# Fitting a nanobody to a DUF5615 protein

The site on this DUF5615 domain-containing protein, from a Candidatus Bathyarchaeota archaeon, posed a mixed chemical problem. Nonpolar side chains on a helix and a neighboring strand lay among charged ones, so a nanobody had to bury hydrocarbon while satisfying polar groups. All structures and binding outcomes here were predictions, with no experimental measurements behind them.

Target: MAEYPPRGMKNRELASLTIRKRYVLLTRDRDFANTIMYPPKQFHGIIVLNIHPPKAEKLIRGIESLLAKVKDYEGKLIIVKDGSFEIIEDKS

Starting nanobody: QVQLVESGGGSVQPGGSLRLSCVVSGYTSSISSTGWFRQVPGKGLEWVSGIRRSNDYTYYADSVKGRFTISQDNAKNTVYLQMNSLKPEDTAMYYCAAYEILFSLMLLRVYWGKGTQVTVSS

Modelled complex:
């Protein structure tokens, strides 16, 4: 059985893609909340979804609730929960 | 590339109706949903309604449920908000937004319109 590449390798490729394309990174993977590994200053926004169950409807509603409160995502790390969110690395 | 232009705002008496339009130019297949937001001066944005492009699934904030109807005409790249039984508290700048949500790629991009004013007063 071939070993799957370390998760950090895939995550770094994803990070590079979002930075290059100027996308907001949207993930359920809590590794992206590690500000040493993924400094929010280098990104155009990091959104980590901590919503259960992770049905598409609930995830979209969490994103829409966030969009109502935050218009600028640059350099921010945001944890989205059921009915709330927290901004962790906001650069004002 | 993707641009959103709202129209249909205006002044109306309480109990009146307005229909907002949001025309999306440069539309891509990656746009999964659109929504309407509103902002009262001095307050933050409030989510109003959303619609999923693929299946027309609609959803509403409690404050507008039963009075507002979101719809879309994908052939015209247009999303509508029919607003009935308008109240003074519905007075706001209304914005449409389109979302590229690619869960398989973990990407989000949001496009905003410039807004259209709705004023409800006697």
């Amino acid at each position: 059985m071939a070993e799957y590449p370390p998760r950090g390798m895939k995550n770094r490729e994803l990070a590079s893609l979002t930075i290059r394309k100027r996308y907001v990174l949207l993930t359920r993977d809590r590794d992206f909340a590690n500000t040493i590994m993924y400094p929010p200053k280098q990104f155009h926004g990091i959104i980590v979804l901590n919503i259960h169950p992770p049905k598409a409807e609930k995830l979209i509603r969490g994103i829409e609730s966030l969009l109502a409160k935050v218009k600028d995502y640059e350099g921010k790390l945001i944890i989205v929960k059921d009915g709330s969110f927290e901004i962790i690395e906001d650069k004002s | 590339q993707v641009q959103l232009v709202e129209s249909g705002g205006g002044s109306v008496q309480p109990g009146g109706s307005l229909r907002l339009s949001c025309v999306v130019s440069g539309y891509t297949s990656s746009i999964s949903s659109t929504g309407w937001f509103r902002q009262v001066p001095g307050k933050g944005l409030e989510w109003v309604s959303g619609i999923r492009r693929s299946n027309d699934y609609t959803y509403y904030a409690d404050s507008v449920k039963g009075r507002f109807t979101i719809s879309q005409d994908n052939a015209k790249n247009t999303v509508y908000l029919q607003m009935n039984s308008l109240k003074p508290e519905d007075t706001a700048m209304y914005y449409c937004a389109a979302y590229e949500i690619l869960f398989s790629l973990m990407l989000l991009r949001v496009y905003w319109g410039k807004g259209t004013q709705v004023t409800v007063s006697s």

Numbering ran sequentially along each chain, without an antibody scheme. Each variant was made from the current lead, initially the starting nanobody, and compared with it.

## 1. Positions 52, 103 and 107

p.Arg52Glu + p.Phe103Met + p.Leu107Ile weakened predicted binding and left no reliable pose. In the binder's CDR3, Phe103 had packed on target Leu59, Ile60 and Ile63, and Leu107 on target Thr18 and Tyr23. CDR2 Arg52 had grazed target Glu57, which a glutamate might repel, but no mutation was isolated.

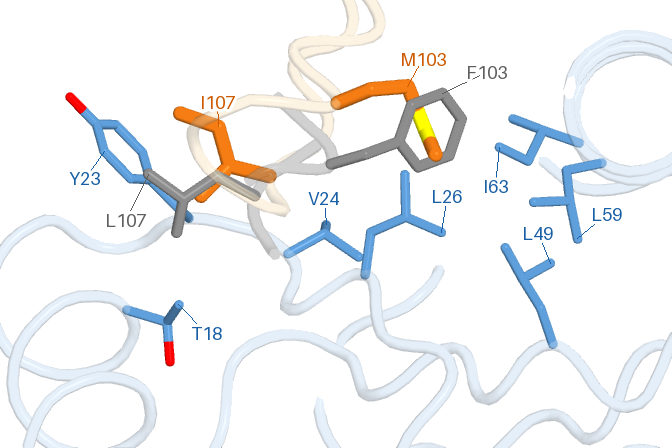
p.Leu107Ile and p.Phe103Met near target Thr18, Tyr23, Leu59 and Ile63, with old side chains gray, new ones orange and target residues blue. The close-ups each come from a single predicted structure, whose polar contacts are dashed; a bond that most other predictions lack is treated as absent in the text.

## 2. Positions 57, 99 and 109

Once p.Tyr57Arg + p.Tyr99Asn + p.Arg109Lys was introduced, the modelled interaction weakened and its geometry became uncertain. Binder Tyr57 and Tyr99 had hydrogen-bonded to target Glu57 and Glu64, respectively, and binder Arg109 to the target's Lys21 backbone. Asparagine might have been too short to replace Tyr99, although any of the changes could have mattered.

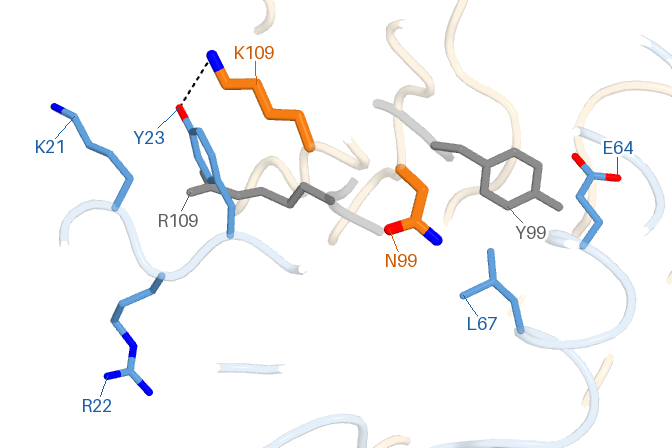
p.Tyr99Asn and p.Arg109Lys near target Lys21, Tyr23, Glu64 and Leu67.

## 3. Positions 57, 59 and 109

For p.Tyr57Phe + p.Tyr59Phe + p.Arg109Tyr, the predicted verdict was a loss, with no dependable placement. The binder's CDR2 gave up the hydroxyls that had bonded to target Glu57 and Glu64, while CDR3 lost Arg109. Their separate costs were unresolved.

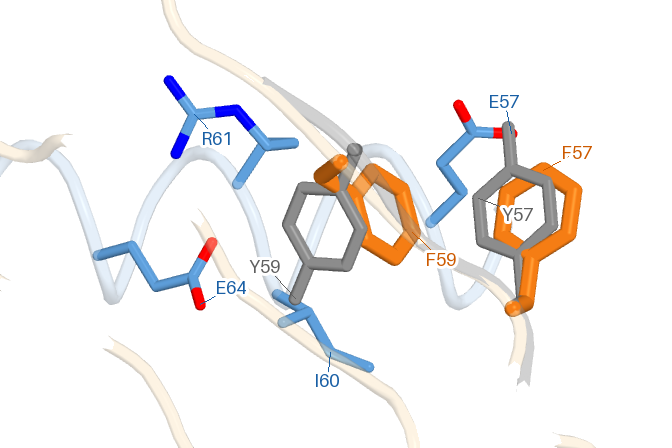
p.Tyr59Phe and p.Tyr57Phe, laid onto the earlier design's pose, near target Glu57, Arg61 and Glu64.

## 4. Positions 33, 50 and 103

p.Ser33Ala + p.Gly50Ala + p.Phe103Tyr lowered predicted binding, and the complex could not be modelled confidently. Binder Ser33 (CDR1) and Gly50 (CDR2) had only skimmed target Ile60 and Glu64. Crowding at position 50 or a hydroxyl in the nonpolar surroundings of position 103 could have contributed.

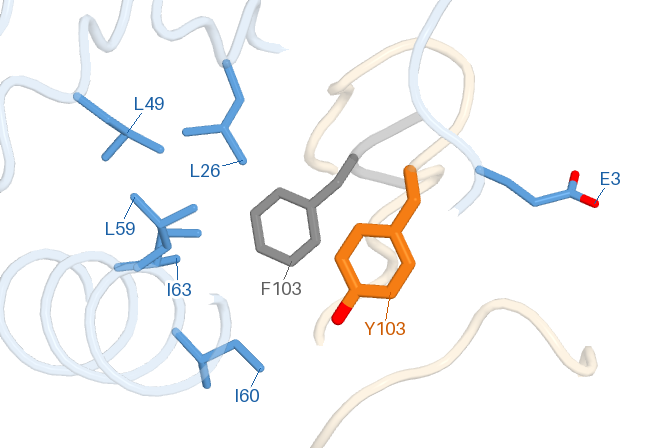
p.Phe103Tyr near target Leu26, Leu59, Ile60 and Ile63.

## 5. Position 108

With p.Leu108Val, the predicted interaction weakened and no trustworthy pose remained. CDR3 Leu108 had formed a backbone hydrogen bond with target Val24, on the strand, and packed on target Val24, Leu26 and Ile63. The shorter, beta-branched valine probably fitted poorly between strand and helix.

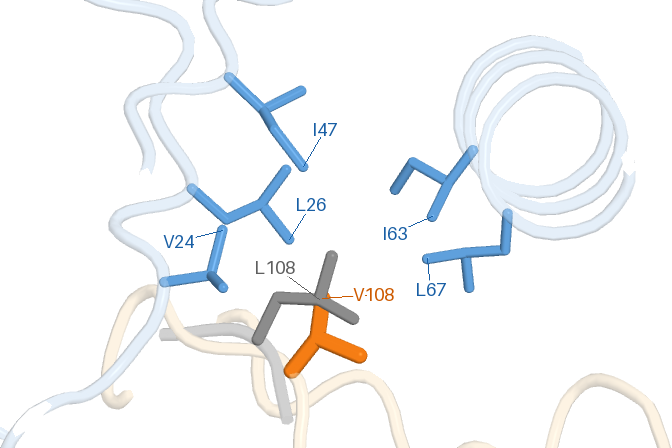
p.Leu108Val near target Val24, Leu26 and Ile63.

## 6. Position 105

For p.Leu105Trp, the computed verdict was roughly neutral, and the lead was kept. CDR3 Leu105 had just brushed target Leu14, whereas tryptophan lay against target Ala56, Leu59, Ile60 and Ile63. However, the pose shifted, binder Tyr59 lost its hydrogen bond and packing with target Glu64, and binder Phe103 left target Leu59. Gains and losses apparently cancelled.

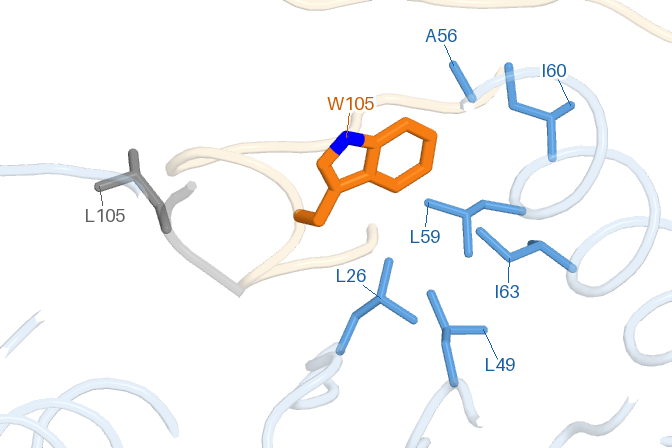
p.Leu105Trp near target Ala56, Leu59, Ile60 and Ile63, with the old binder laid onto the new pose.

## 7. Position 108

p.Leu108Pro weakened predicted binding, leaving the nanobody without a convincing position. Proline lacks an amide hydrogen and restricts the backbone, so it plausibly disrupted pairing with target Val24, besides giving up leucine's reach.

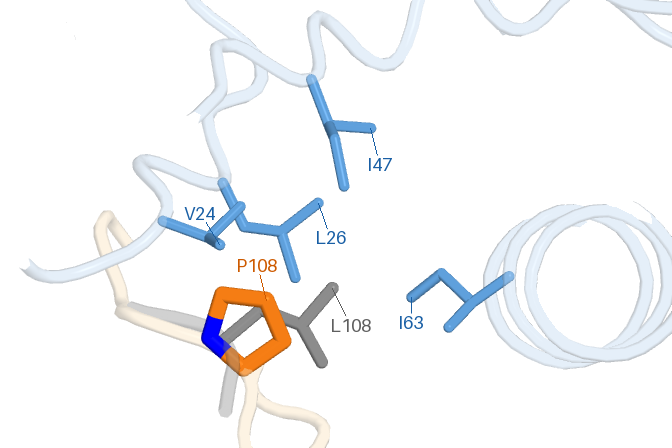
p.Leu108Pro near target Val24, Leu26 and Ile63.

## 8. Positions 59, 106 and 107

Once p.Tyr59Arg + p.Met106Gln + p.Leu107Val was introduced, the predicted interaction strengthened greatly, and this variant became the current lead. Binder Arg59 replaced tyrosine's hydrogen bond to target Glu64 with a salt bridge. Binder Gln106 kept methionine's packing and its backbone bond to target Leu26, adding a hydrogen bond to target Thr27. Binder Val107 retained target Tyr23 but lost Thr18. Better polar complementarity was a plausible explanation, though the credit could not be divided.

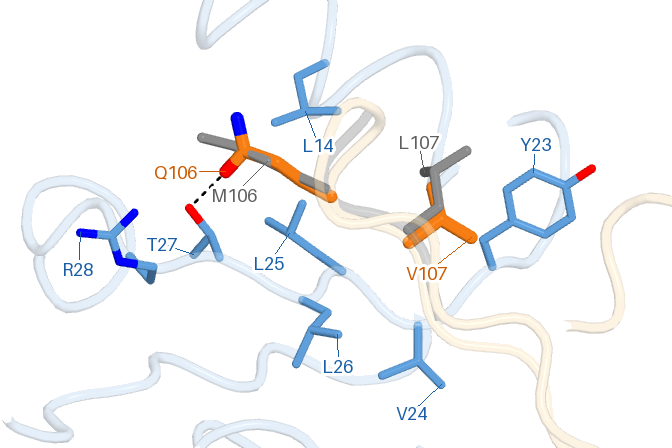
p.Met106Gln and p.Leu107Val near target Leu14, Tyr23, Leu26 and Thr27.

## 9. Positions 52, 106 and 108

For p.Arg52Leu + p.Gln106Val + p.Leu108Ile, the predicted verdict was a large loss. Binder Leu52 packed on target Glu57 but offered it no charge, and binder Val106 lost contact with target Thr27. Binder Ile108 kept target Leu26 but lost Ile63 and the Val24 backbone bond. Binder Tyr99 also stopped hydrogen-bonding to target Glu64, suggesting that both strand and helix were held less well.

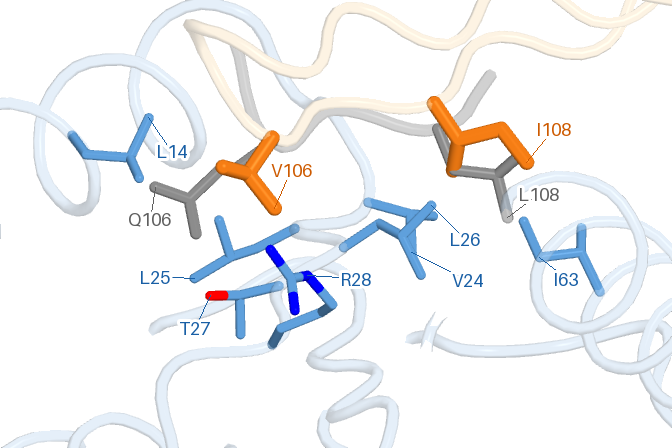
p.Gln106Val and p.Leu108Ile near target Val24, Leu26, Thr27 and Ile63.

## 10. Position 103

p.Phe103Leu left predicted binding essentially unchanged and was not retained. Binder Phe103 had packed on target Leu59, while leucine found no lasting contact. The ring apparently contributed little in this lead.

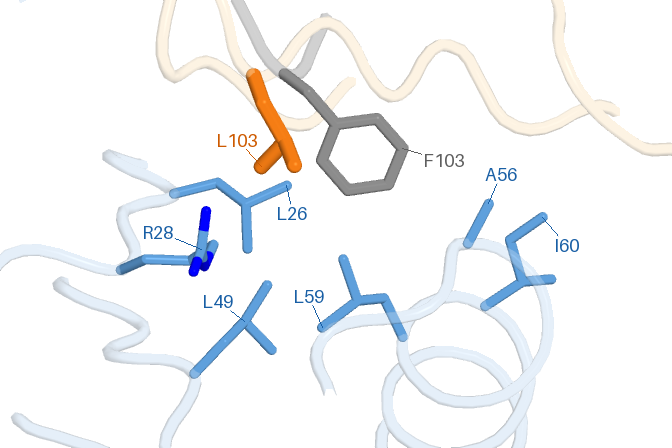
p.Phe103Leu near target Leu26, Leu59 and Ile60.

## 11. Position 101

With p.Ile101Leu, the modelled interaction strengthened, giving a new lead. CDR3 Ile101 had packed on target Ile63, yet leucine only grazed target Leu26, Ile60 and Ile63. Binder Phe103 moved from target Leu59 to Leu17, and binder Gln106 lost its hydrogen bond to target Thr27. These contacts did not readily explain the gain.

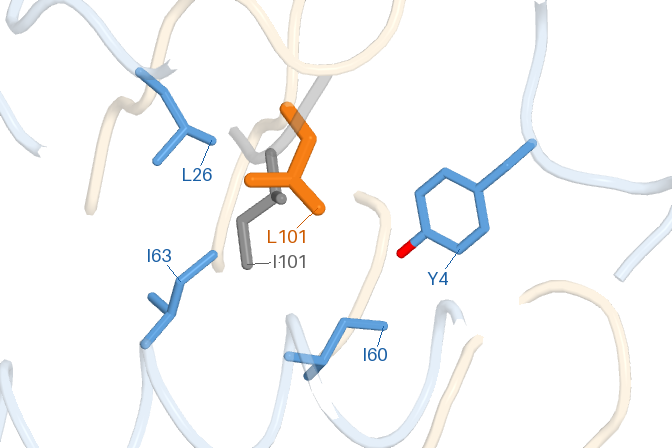
p.Ile101Leu near target Leu26, Ile60 and Ile63.

## 12. Positions 59, 106 and 110

For p.Arg59Tyr + p.Gln106Met + p.Val110Ile, the computed verdict was a large loss. Binder position 59 traded salt bridges with target Glu57 and Glu64 for a hydrogen bond and packing with Glu64. Binder Met106 lacked glutamine's hydrogen bond to the target's Met9 backbone, and framework Trp47 lost its own to target Glu64. CDR3 Ile110 kept target Leu67 and reached Tyr73, but this apparently could not offset the polar losses.

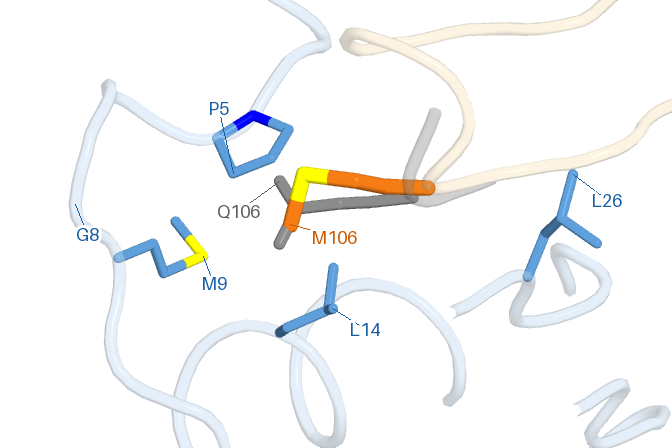
p.Gln106Met near target Gly8, Met9, Leu14 and Leu26.

## 13. Position 110

p.Val110Trp sharply weakened predicted binding. Binder Val110 had rested on target Leu67, whereas tryptophan lay on target Val24 and Tyr73. The pose shifted, binder Trp47 and Arg59 stopped packing on target Arg61, and binder Tyr99 lost its hydrogen bond to target Glu64. The indole was probably too bulky for the original arrangement.

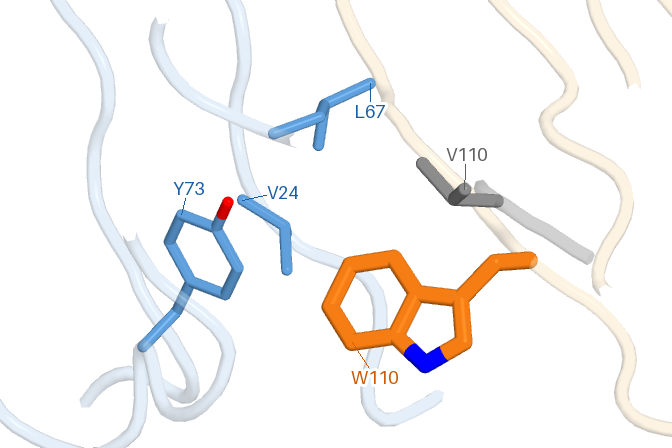
p.Val110Trp near target Val24, Leu67 and Tyr73.

## 14. Positions 50, 52 and 101

Once p.Gly50Ala + p.Arg52Gly + p.Leu101Tyr was introduced, the predicted interaction weakened greatly. Binder Ala50 and Gly52 made no stable contacts, and Arg52's salt bridge to target Glu57 disappeared. Binder Tyr101 packed on target Leu26 and Ile63, but the pose moved and binder Trp47 lost its hydrogen bond to target Glu64. Lost charge and added bulk were both possible causes.

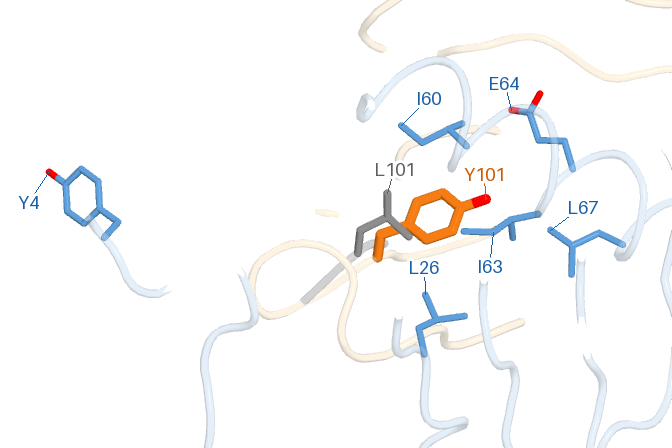
p.Leu101Tyr near target Leu26, Ile60 and Ile63.

## 15. Position 105

For p.Leu105Trp, the predicted verdict was a large gain, and the variant became the lead. Binder Leu105 had only skimmed target Leu26, Thr27 and Leu59. Tryptophan covered target Ala56, Leu59 and Ile60, and binder Arg52 gained packing on Ile60. Unlike in variant 6, no contacts elsewhere were lost, suggesting that the intervening mutations let the broad indole settle on this nonpolar patch.

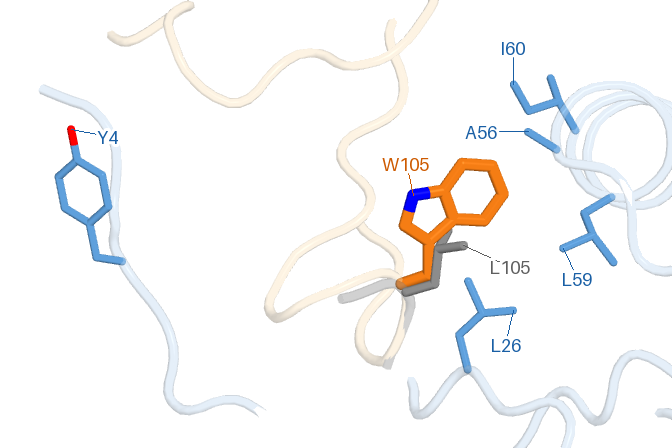
p.Leu105Trp near target Ala56, Leu59 and Ile60.

## 16. Position 57

p.Tyr57Phe left modelled binding about the same and was not carried forward. Both rings packed on target Glu57, so the binder's hydroxyl seemed dispensable in this lead.

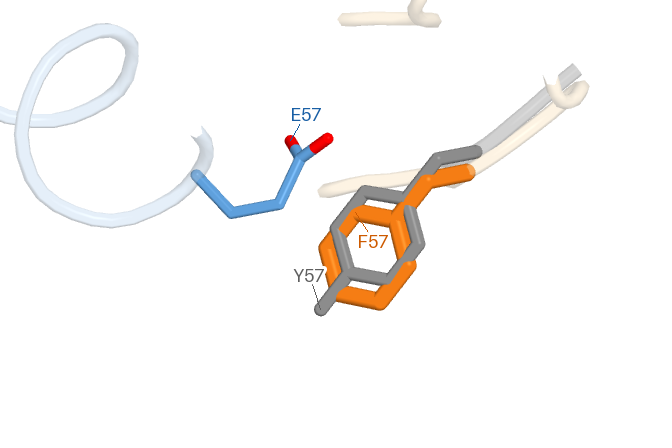
p.Tyr57Phe beside target Glu57.

## 17. Position 108

With p.Leu108Phe, the predicted interaction weakened greatly. Binder Phe108 kept the backbone bond to target Val24 and added packing on target Val24, Ile47 and Leu67, while binder Phe103 left target Tyr23. The wider contact did not explain the loss, although the ring may have strained a site better shaped for leucine.

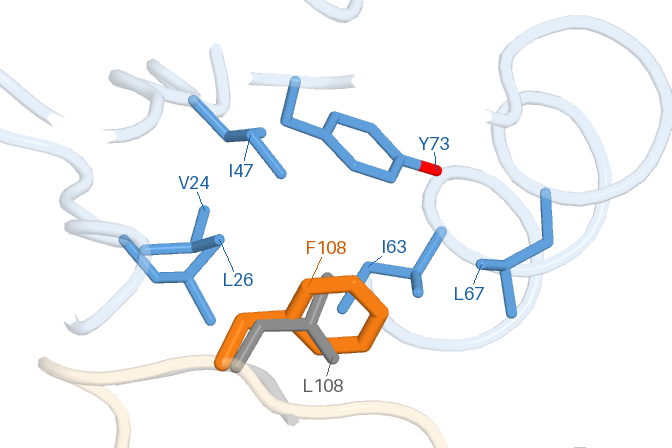
p.Leu108Phe near target Val24, Leu26, Ile47, Ile63 and Leu67.

## What the predictions favored

Variant 15 was the best overall, carrying p.Tyr59Arg + p.Ile101Leu + p.Leu105Trp + p.Met106Gln + p.Leu107Val. It had a confidently modelled interface and far stronger predicted binding than the start.

Final nanobody: QVQLVESGGGSVQPGGSLRLSCVVSGYTSSISSTGWFRQVPGKGLEWVSGIRRSNDYTRYADSVKGRFTISQDNAKNTVYLQMNSLKPEDTAMYYCAAYELLFSWQVLRVYWGKGTQVTVSS

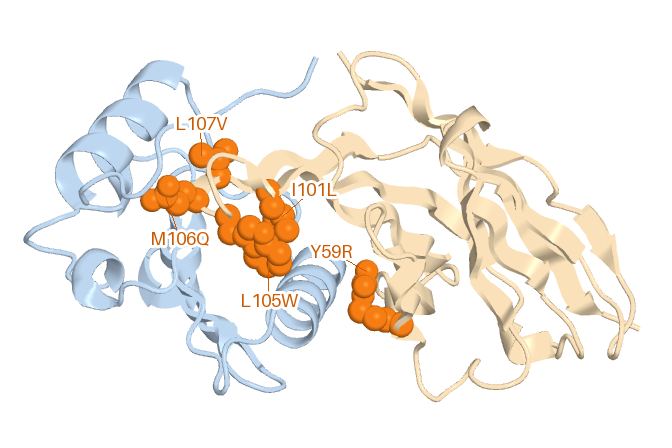
The whole final complex, with the target pale blue, the binder pale orange and side chains differing from the start as orange spheres.

Along the target's strand, the predictions favored backbone pairing of binder Gln106 with target Leu26 and binder Leu108 with target Val24. Every replacement of Leu108 fared worse, alone or in combination. On the helix, they favored binder Trp105 over target Ala56, Leu59 and Ile60, though only in the later background, and compact Val110 against target Leu67. Leucine was preferred to isoleucine at binder position 101.

The favored designs met target Glu57 and Glu64 with binder Arg52 and Arg59, and gave Glu64 hydrogen bonds from binder Trp47 and Tyr99. Support for the arginines, Tyr99, Gln106 and Val107 came only from combined mutations and modelled contacts. Binder positions 57 and 103 tolerated phenylalanine and leucine, respectively. The changes to avoid were aromatic bulk at binder positions 108 and 110, disturbance of the strand pairing, and extra packing gained at the expense of the glutamates' polar partners.